# Reshaping a minibinder along a strand and a helix

A glutamate stood at the centre of this site, projecting from a helix beside an exposed strand. It belonged to the target, an HPF/RaiA family ribosome-associated protein from Geothrix.

Target sequence: MRIEVRSSGFTTSEALRAHLERRLGSAIARRADGILRLVVRMRDENGPRGGLDKRCRIEFELRGGPRQVVEAVAGDFYAAVDAASRRLGRAVDRALDRPLG

Starting 68-residue binder: NEENKLPFLLIEIPPGMSPRGFRLYLSYRVRYLNDFLKKNGGKLPTDEEYKEIQKIFKEKEEEFKKIP

Modelled complex:
Amino acid sequence: MRIEVRSSGFTTSEALRAHLERRLGSAIARRADGILRLVVRMRDENGPRGGLDKRCRIEFELRGGPRQVVEAVAGDFYAAVDAASRRLGRAVDRALDRPLG
Amino acid sequence: NEENKLPFLLIEIPPGMSPRGFRLYLSYRVRYLNDFLKKNGGKLPTDEEYKEIQKIFKEKEEEFKKIP
Repeated sequence: MRIEVRSSGFTTSEALRAHLERRLGSAIARRADGILRLVVRMRDENGPRGGLDKRCRIEFELRGGPRQVVEAVAGDFYAAVDAASRRLGRAVDRALDRPLG
Repeated sequence: NEENKLPFLLIEIPPGMSPRGFRLYLSYRVRYLNDFLKKNGGKLPTDEEYKEIQKIFKEKEEEFKKIP
């Protein structure tokens, strides 16, 4: 598994990298062997009214499953990463916890 | 701003590490960072602190590579 990060409209910081590692890792650590790749895209979109202009989008590929996407927008990148990471964890759990019936 | 579009690799499975070893290694890294925040009043690491943490993680790779 590998996690790549791409940013647009801002320069990443080591604090943001640490936050990303912690939140993404927490969301997927139990499932890491079921995930092939994640690509995180963070963009400062300069929302028309301000406030909610930081986007975090996560594309992920599962072993034997389709490629999926989750995303969130917030007033700062830490909050956007938090929300996107929670959505990632739920989406990965749903995809890998399918009944074995 | 195109200067900020360059990709960087946040996490990659180290060469020679099994999928199970990597799952445990990733869990260790997350726990380490969570503990760091708790000990530091919820503050994320500075640039220098994160670089030192990355050195610690790099040194731990060999321990987790031994996991079949």

That glutamate, target Glu21, met the binder's Leu10, Ile11, Arg29, Leu33 and Tyr50. The binder paired its strand with the target's at Ile3 and Val5, and laid its helices across the target's helix. All structures and binding changes here were computed from modelled interfaces, never measured.

Every edit was to the binder, and each variant was built on, and compared with, the best design so far.

## p.Ile11Thr and p.Phe57Trp

With these edits introduced, the predicted verdict was severe impairment. No reliable pose emerged. Ile11 had packed against target Ile3 and Glu21, while helical Phe57 only grazed Glu21. Smaller, polar threonine may have covered that patch poorly.

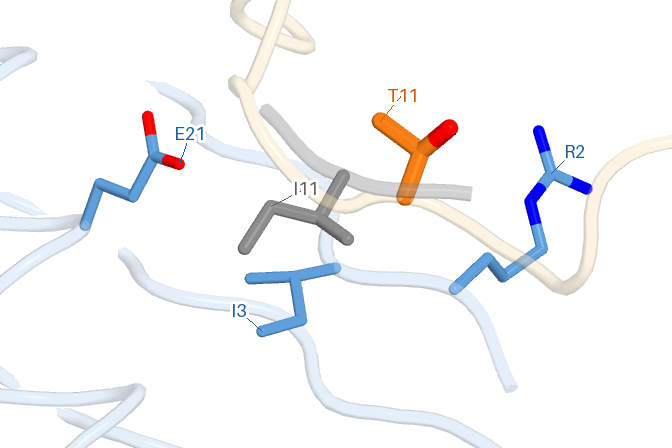
The binder's p.Ile11Thr on the earlier pose, near target Arg2, Ile3 and Glu21, with old side chains gray, new ones orange and target residues blue. Throughout, dashed lines are the polar contacts of just the one model drawn; the text follows the consensus of the predictions, so the two can differ.

## p.Leu10His and p.Ile11Met

This variant was predicted to bind less tightly, and its placement was uncertain. Leu10 had nestled between the target's strand and helix, against Ile3, Val5, Arg17, Leu20 and Glu21. Polar histidine probably suited that largely greasy groove badly.

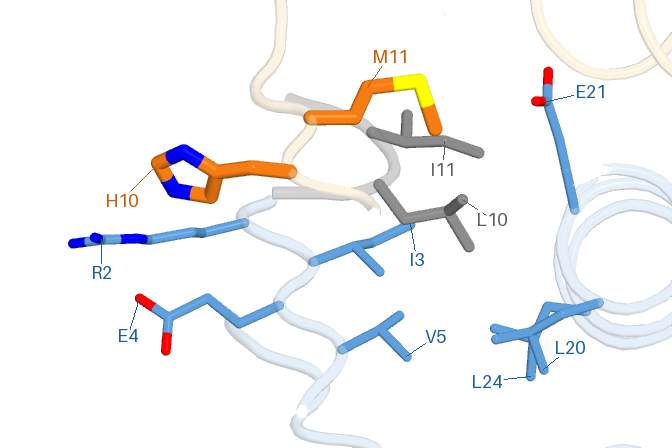
The binder's p.Leu10His and p.Ile11Met near target Ile3, Val5, Leu20 and Glu21.

## p.Leu6Phe and p.Asn34Ser

With this pair, the modelled grip was far worse, and no dependable pose was found. Loop residue Leu6 had only brushed target Val5, but helical Asn34 had hydrogen-bonded to target Arg22, perhaps beyond serine's reach.

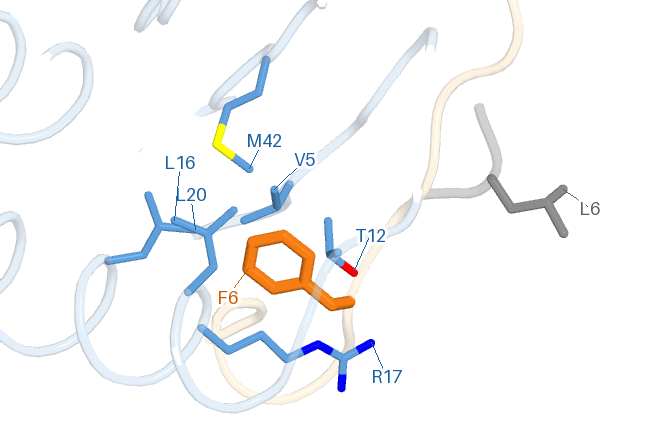
The binder's p.Leu6Phe on the earlier pose, near target Val5, Thr12 and Arg17.

## p.Leu10Ala and p.Tyr50Glu

This form was predicted to grip far less tightly, and could not be placed confidently. Alanine presumably left Leu10's groove underfilled. Glutamate replaced a ring that had rested on target Glu14, Arg17 and Ala18 and hydrogen-bonded to Glu21, risking repulsion between acids.

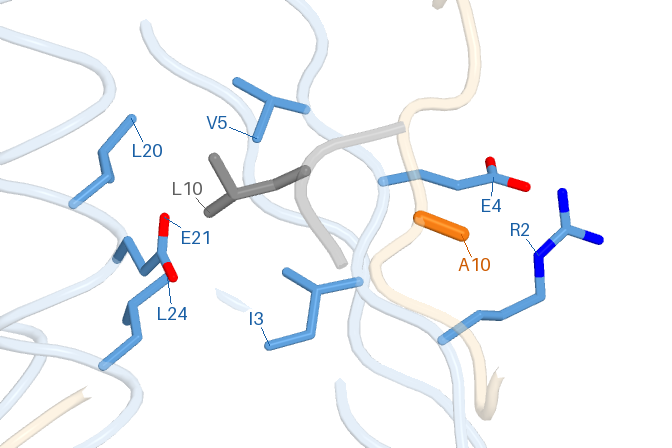
The binder's p.Leu10Ala on the earlier pose, near target Ile3, Val5 and Leu20.

## p.Ile13Gln and p.Asn34Asp

These edits were predicted to enhance affinity. Aspartate turned the hydrogen bond with target Arg22 into a salt bridge. Loop residue Gln13 kept its backbone pairing with target Met1 and added a hydrogen bond to that residue's backbone. Either could have helped, and both were carried forward.

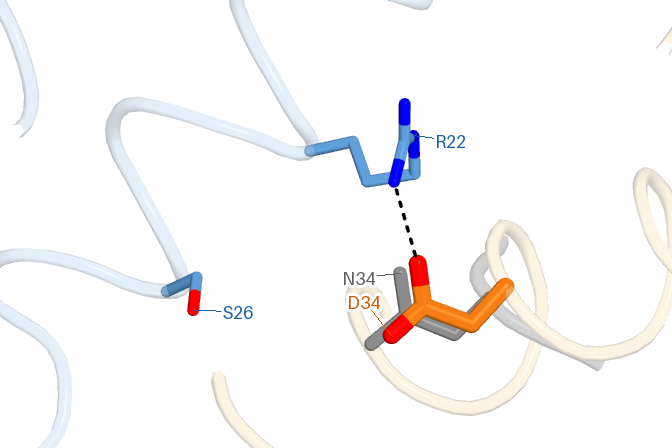
The binder's p.Asn34Asp beside target Arg22 and Ser26.

## p.Leu33Lys and p.Leu44Asp

Once these went in, the computed verdict was heavy impairment, with no trustworthy pose. Helical Leu33 had lain against target Glu21 and Arg22, and loop residue Leu44 against Ala15, His19 and Tyr78. Charges probably made poor substitutes for that nonpolar cover.

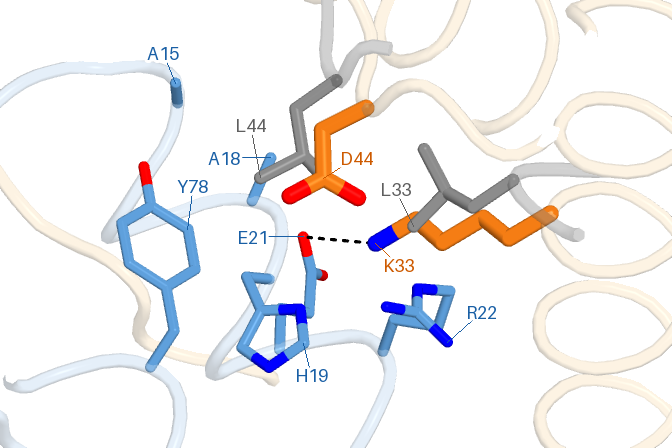
The binder's p.Leu33Lys and p.Leu44Asp near target Ala15, His19, Glu21, Arg22 and Tyr78.

## p.Phe8Ala and p.Leu10Val

Together, these edits were expected to loosen binding. The pose shifted: binder positions 8 and 10 left target Val5 and Ile3, with Ala8 pairing with target Val40 and Val10 touching target Val39. The larger side chains had apparently held the strand in place.

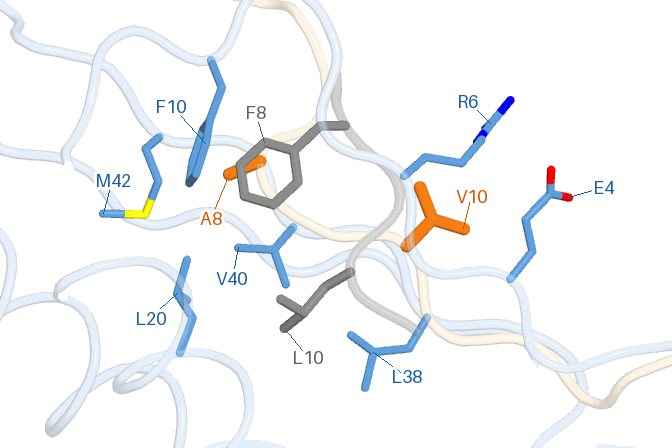
The binder's p.Phe8Ala and p.Leu10Val near target Leu38, Val40 and Met42, with the old binder laid onto the new pose.

## p.Leu26Lys and p.Asp47Asn

With these, the binder's predicted grip was much worse, and its position unresolved. Leu26 had packed on target Ala29, which offered lysine no countercharge. Asp47 had touched target Glu14, and that contact gave no clear reason for asparagine to hurt.

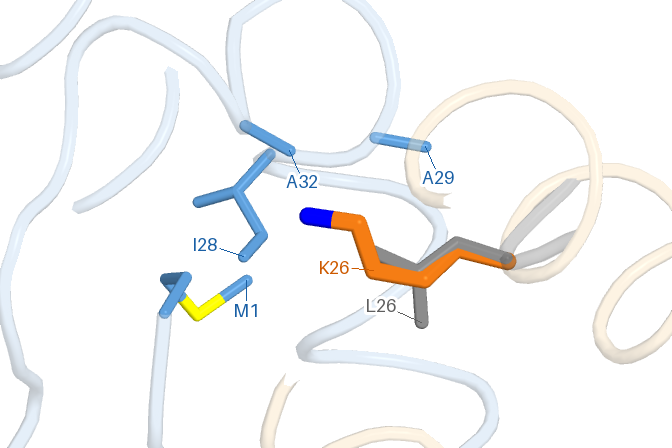
The binder's p.Leu26Lys on the earlier pose, near target Ile28, Ala29 and Ala32.

## p.Glu3Lys and p.Leu10Pro

This form was computed to hold far less tightly, without a credible pose. Loop residue Glu3 had touched target Ser8. Leu10 had paired with target Ile3 through its backbone, and proline, lacking an amide hydrogen, likely disrupted that pairing.

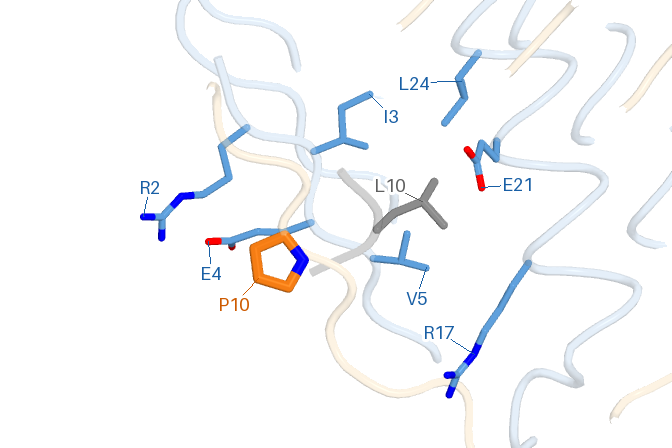
The binder's p.Leu10Pro on the earlier pose, near target Ile3, Val5 and Glu21.

## p.Val30Phe and p.Tyr50Phe

These edits were predicted to reduce affinity sharply. Phe30 extended valine's contacts with target Gly25 and Ser26 to Arg22 and Ala29. Phe50 kept its packing but, without a hydroxyl, lost the hydrogen bond to target Glu21; binder Gln54 lost its bond there too. Extra contact apparently did not compensate.

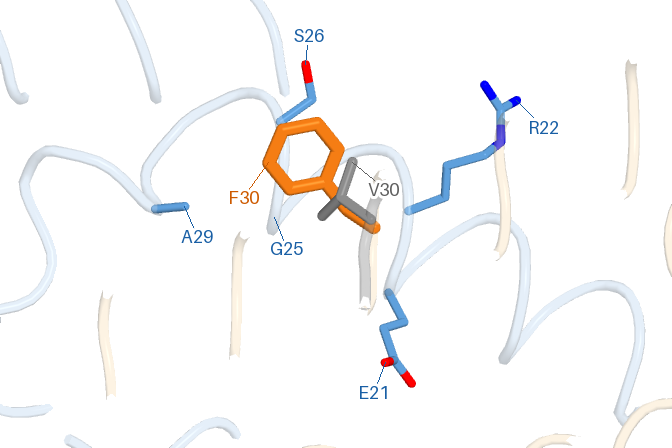
The binder's p.Val30Phe near target Arg22, Gly25, Ser26 and Ala29.

## p.Leu6Asn and p.Leu9Val

With these introduced, the predicted verdict was improvement, and both were kept. Asn6 skimmed target Val5, where leucine by then had no steady contact, and Val9 packed on target Arg2 as leucine had. The contacts explained little, though valine generally favors strands.

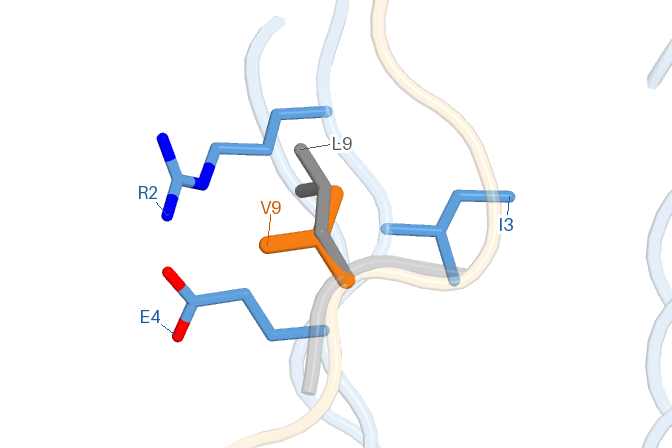
The binder's p.Leu9Val beside target Arg2, Ile3 and Glu4.

## p.Leu26Met and p.Val30Ile

This variant was expected to bind less tightly. Met26 kept target Ala29 but traded Gly25 for Met1, and Ile30 lost target Ser26. The binder's Tyr50 and Gln54 lost their hydrogen bonds to target Glu21, and Asp34 its packing on Arg22. Longer side chains may have unseated the helix.

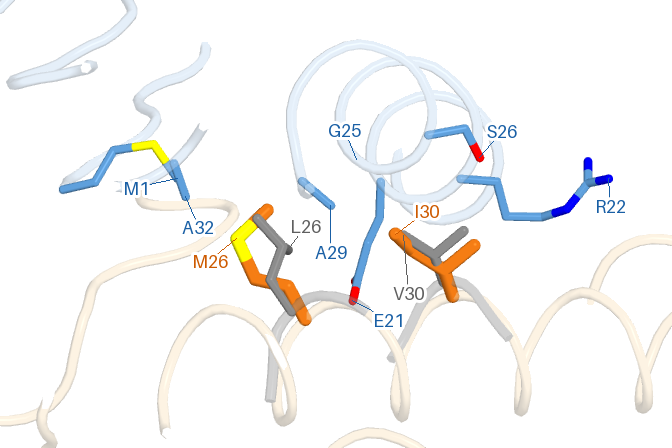
The binder's p.Leu26Met and p.Val30Ile near target Met1, Gly25, Ser26 and Ala29.

## p.Leu33Val and p.Leu37Glu

With this pair, the modelled hold was far worse. Val33 only grazed target Ala18 and Arg22, giving up leucine's packing on Glu21 and Arg22. Glu37 exchanged packing on Arg22 for a salt bridge, and binder Glu3 gained one with target Arg41. New charge pairs seemingly could not replace the nonpolar contact.

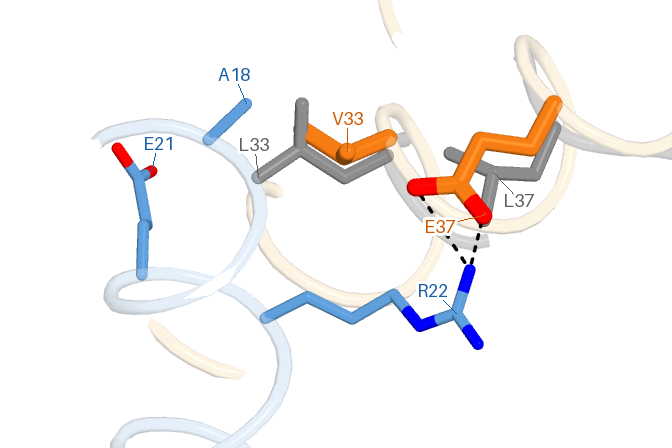
The binder's p.Leu33Val and p.Leu37Glu near target Ala18, Glu21 and Arg22.

## p.Glu3Gln and p.Val9Glu

This form was predicted to grip less tightly. Gln3 lost a faint contact with target Ser8. Glu9 gave up packing on target Arg2 and sat near the like-charged target Glu4, while binder Glu12 lost its salt bridge to Arg2. Repulsion plausibly contributed.

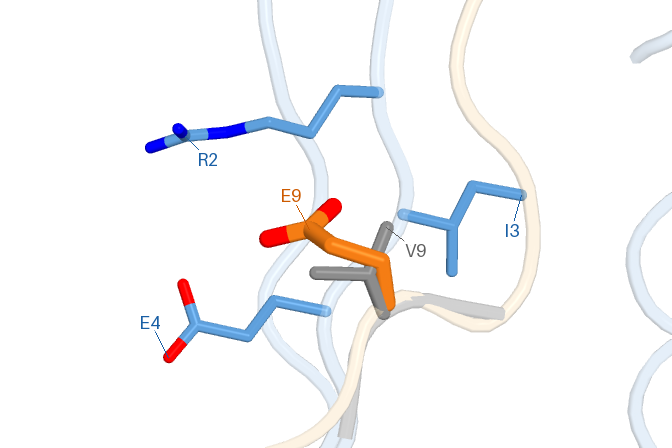
The binder's p.Val9Glu beside target Arg2 and Glu4.

## p.Leu10Phe and p.Leu44Met

These edits were computed to reduce affinity. Phe10 retained all of leucine's partners, so any crowding was conjecture. Met44 kept target Ala15 and His19 but exchanged Tyr78 for Ala18, possibly a poorer fit.

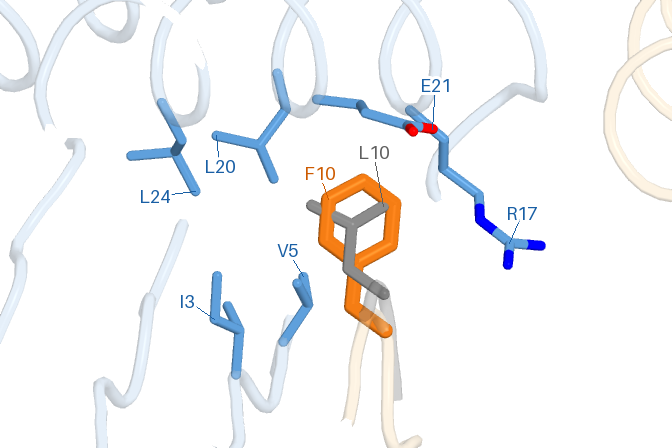
The binder's p.Leu10Phe among target Ile3, Val5, Arg17, Leu20 and Glu21.

## p.Ile11Glu and p.Pro19Val

Introducing these brought a predicted verdict of major impairment. Glu11 preserved the backbone pairing but stopped packing on target Ile3 and Glu21, an unpromising place for an acid. Helical Val19 touched target Asp33 more fully than proline had, apparently to little benefit.

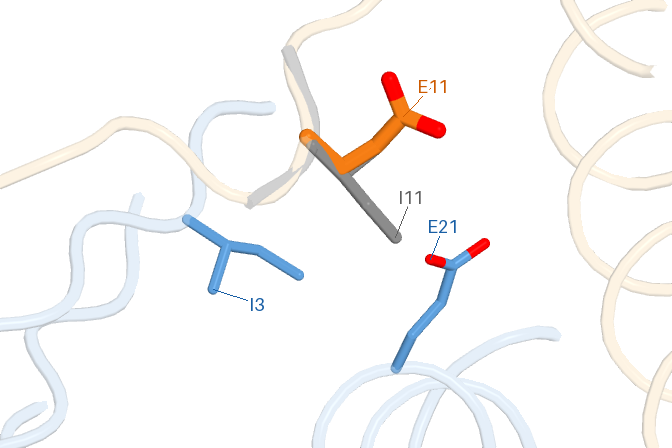
The binder's p.Ile11Glu beside target Ile3 and Glu21.

## p.Asn4Phe and p.Asp34Ile

This variant was predicted to bind far less tightly, and gave no convincing pose. Loop residue Asn4 had only skimmed target Arg6 and Arg41. Isoleucine could not reproduce Asp34's salt bridge to target Arg22, a plausible cost.

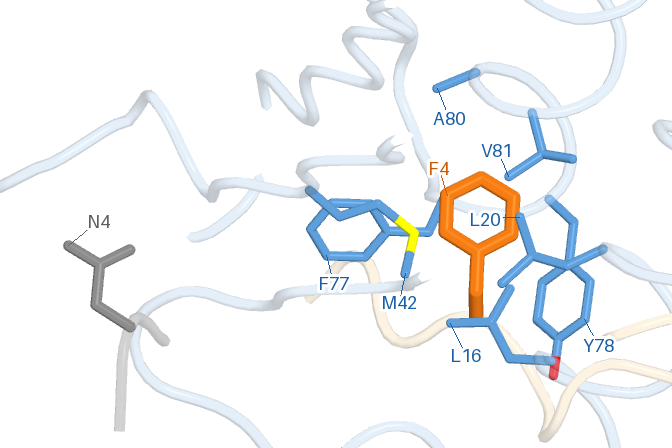
The binder's p.Asn4Phe on the earlier pose, near target Leu16, Met42 and Phe77.

## p.Pro7Phe and p.Ile11Leu

With these edits, the predicted grip was better, and both were retained. Phe7 packed on target Glu4 and Arg6, which proline had merely brushed. Leu11 kept its pairing and packing with target Ile3 but released Glu21. The binder's Glu2 gained a hydrogen bond to target Ser8, Glu3 a salt bridge to Arg41, and Asn6 backbone pairing with Ser7. Removing proline may have let the strand pairing extend.

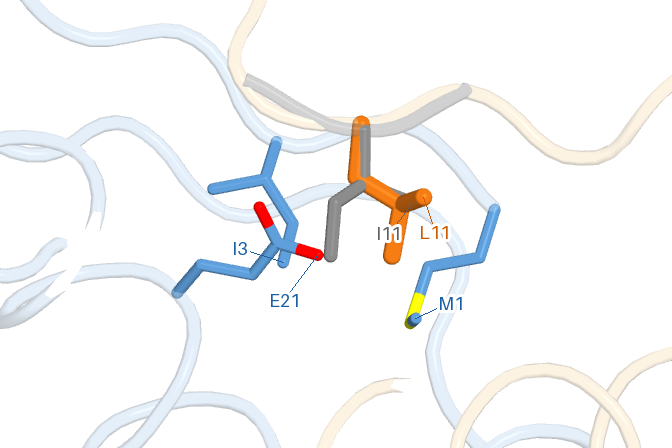
The binder's p.Ile11Leu near target Met1, Ile3 and Glu21.

## What the predictions favored

That variant was the overall best, with a confidently modelled interface and far better predicted binding than the start. It carried p.Leu6Asn, p.Pro7Phe, p.Leu9Val, p.Ile11Leu, p.Ile13Gln and p.Asn34Asp.

Final sequence: NEENKNFFVLLEQPPGMSPRGFRLYLSYRVRYLDDFLKKNGGKLPTDEEYKEIQKIFKEKEEEFKKIP

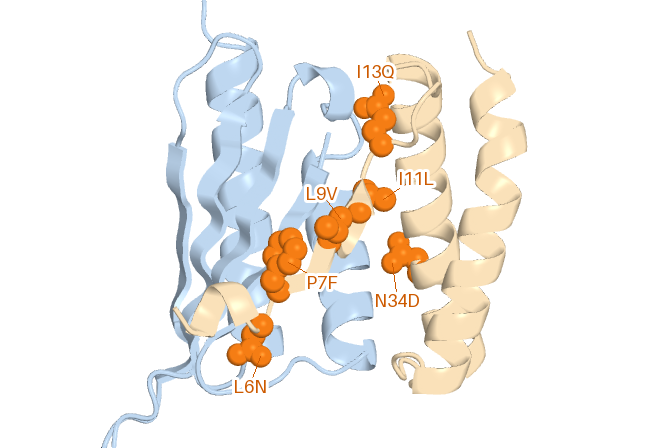
The final complex, target pale blue and binder pale orange, with side chains that differ from the start as orange spheres.

Because edits came in pairs, each position's role remained an inference. Along the target's strand, the predictions favored unbroken backbone pairing, with binder Phe8 on Val5, Leu10 in the groove, and leucine or isoleucine at 11 on Ile3. Binder Phe7, Val9 and Gln13 suited the flanks.

Along the target's helix, they favored compact Val30 over Gly25, and leucines at binder positions 26, 33, 37 and 44. Target Glu21 was best met by binder Arg29 and the hydrogen bonds of Tyr50 and Gln54, and target Arg22 by aspartate at 34.

They argued against any tested replacement for binder Leu10, extra bulk at 30, acids at 9 or 11, and trading the leucines' nonpolar packing for charge, even where a salt bridge resulted.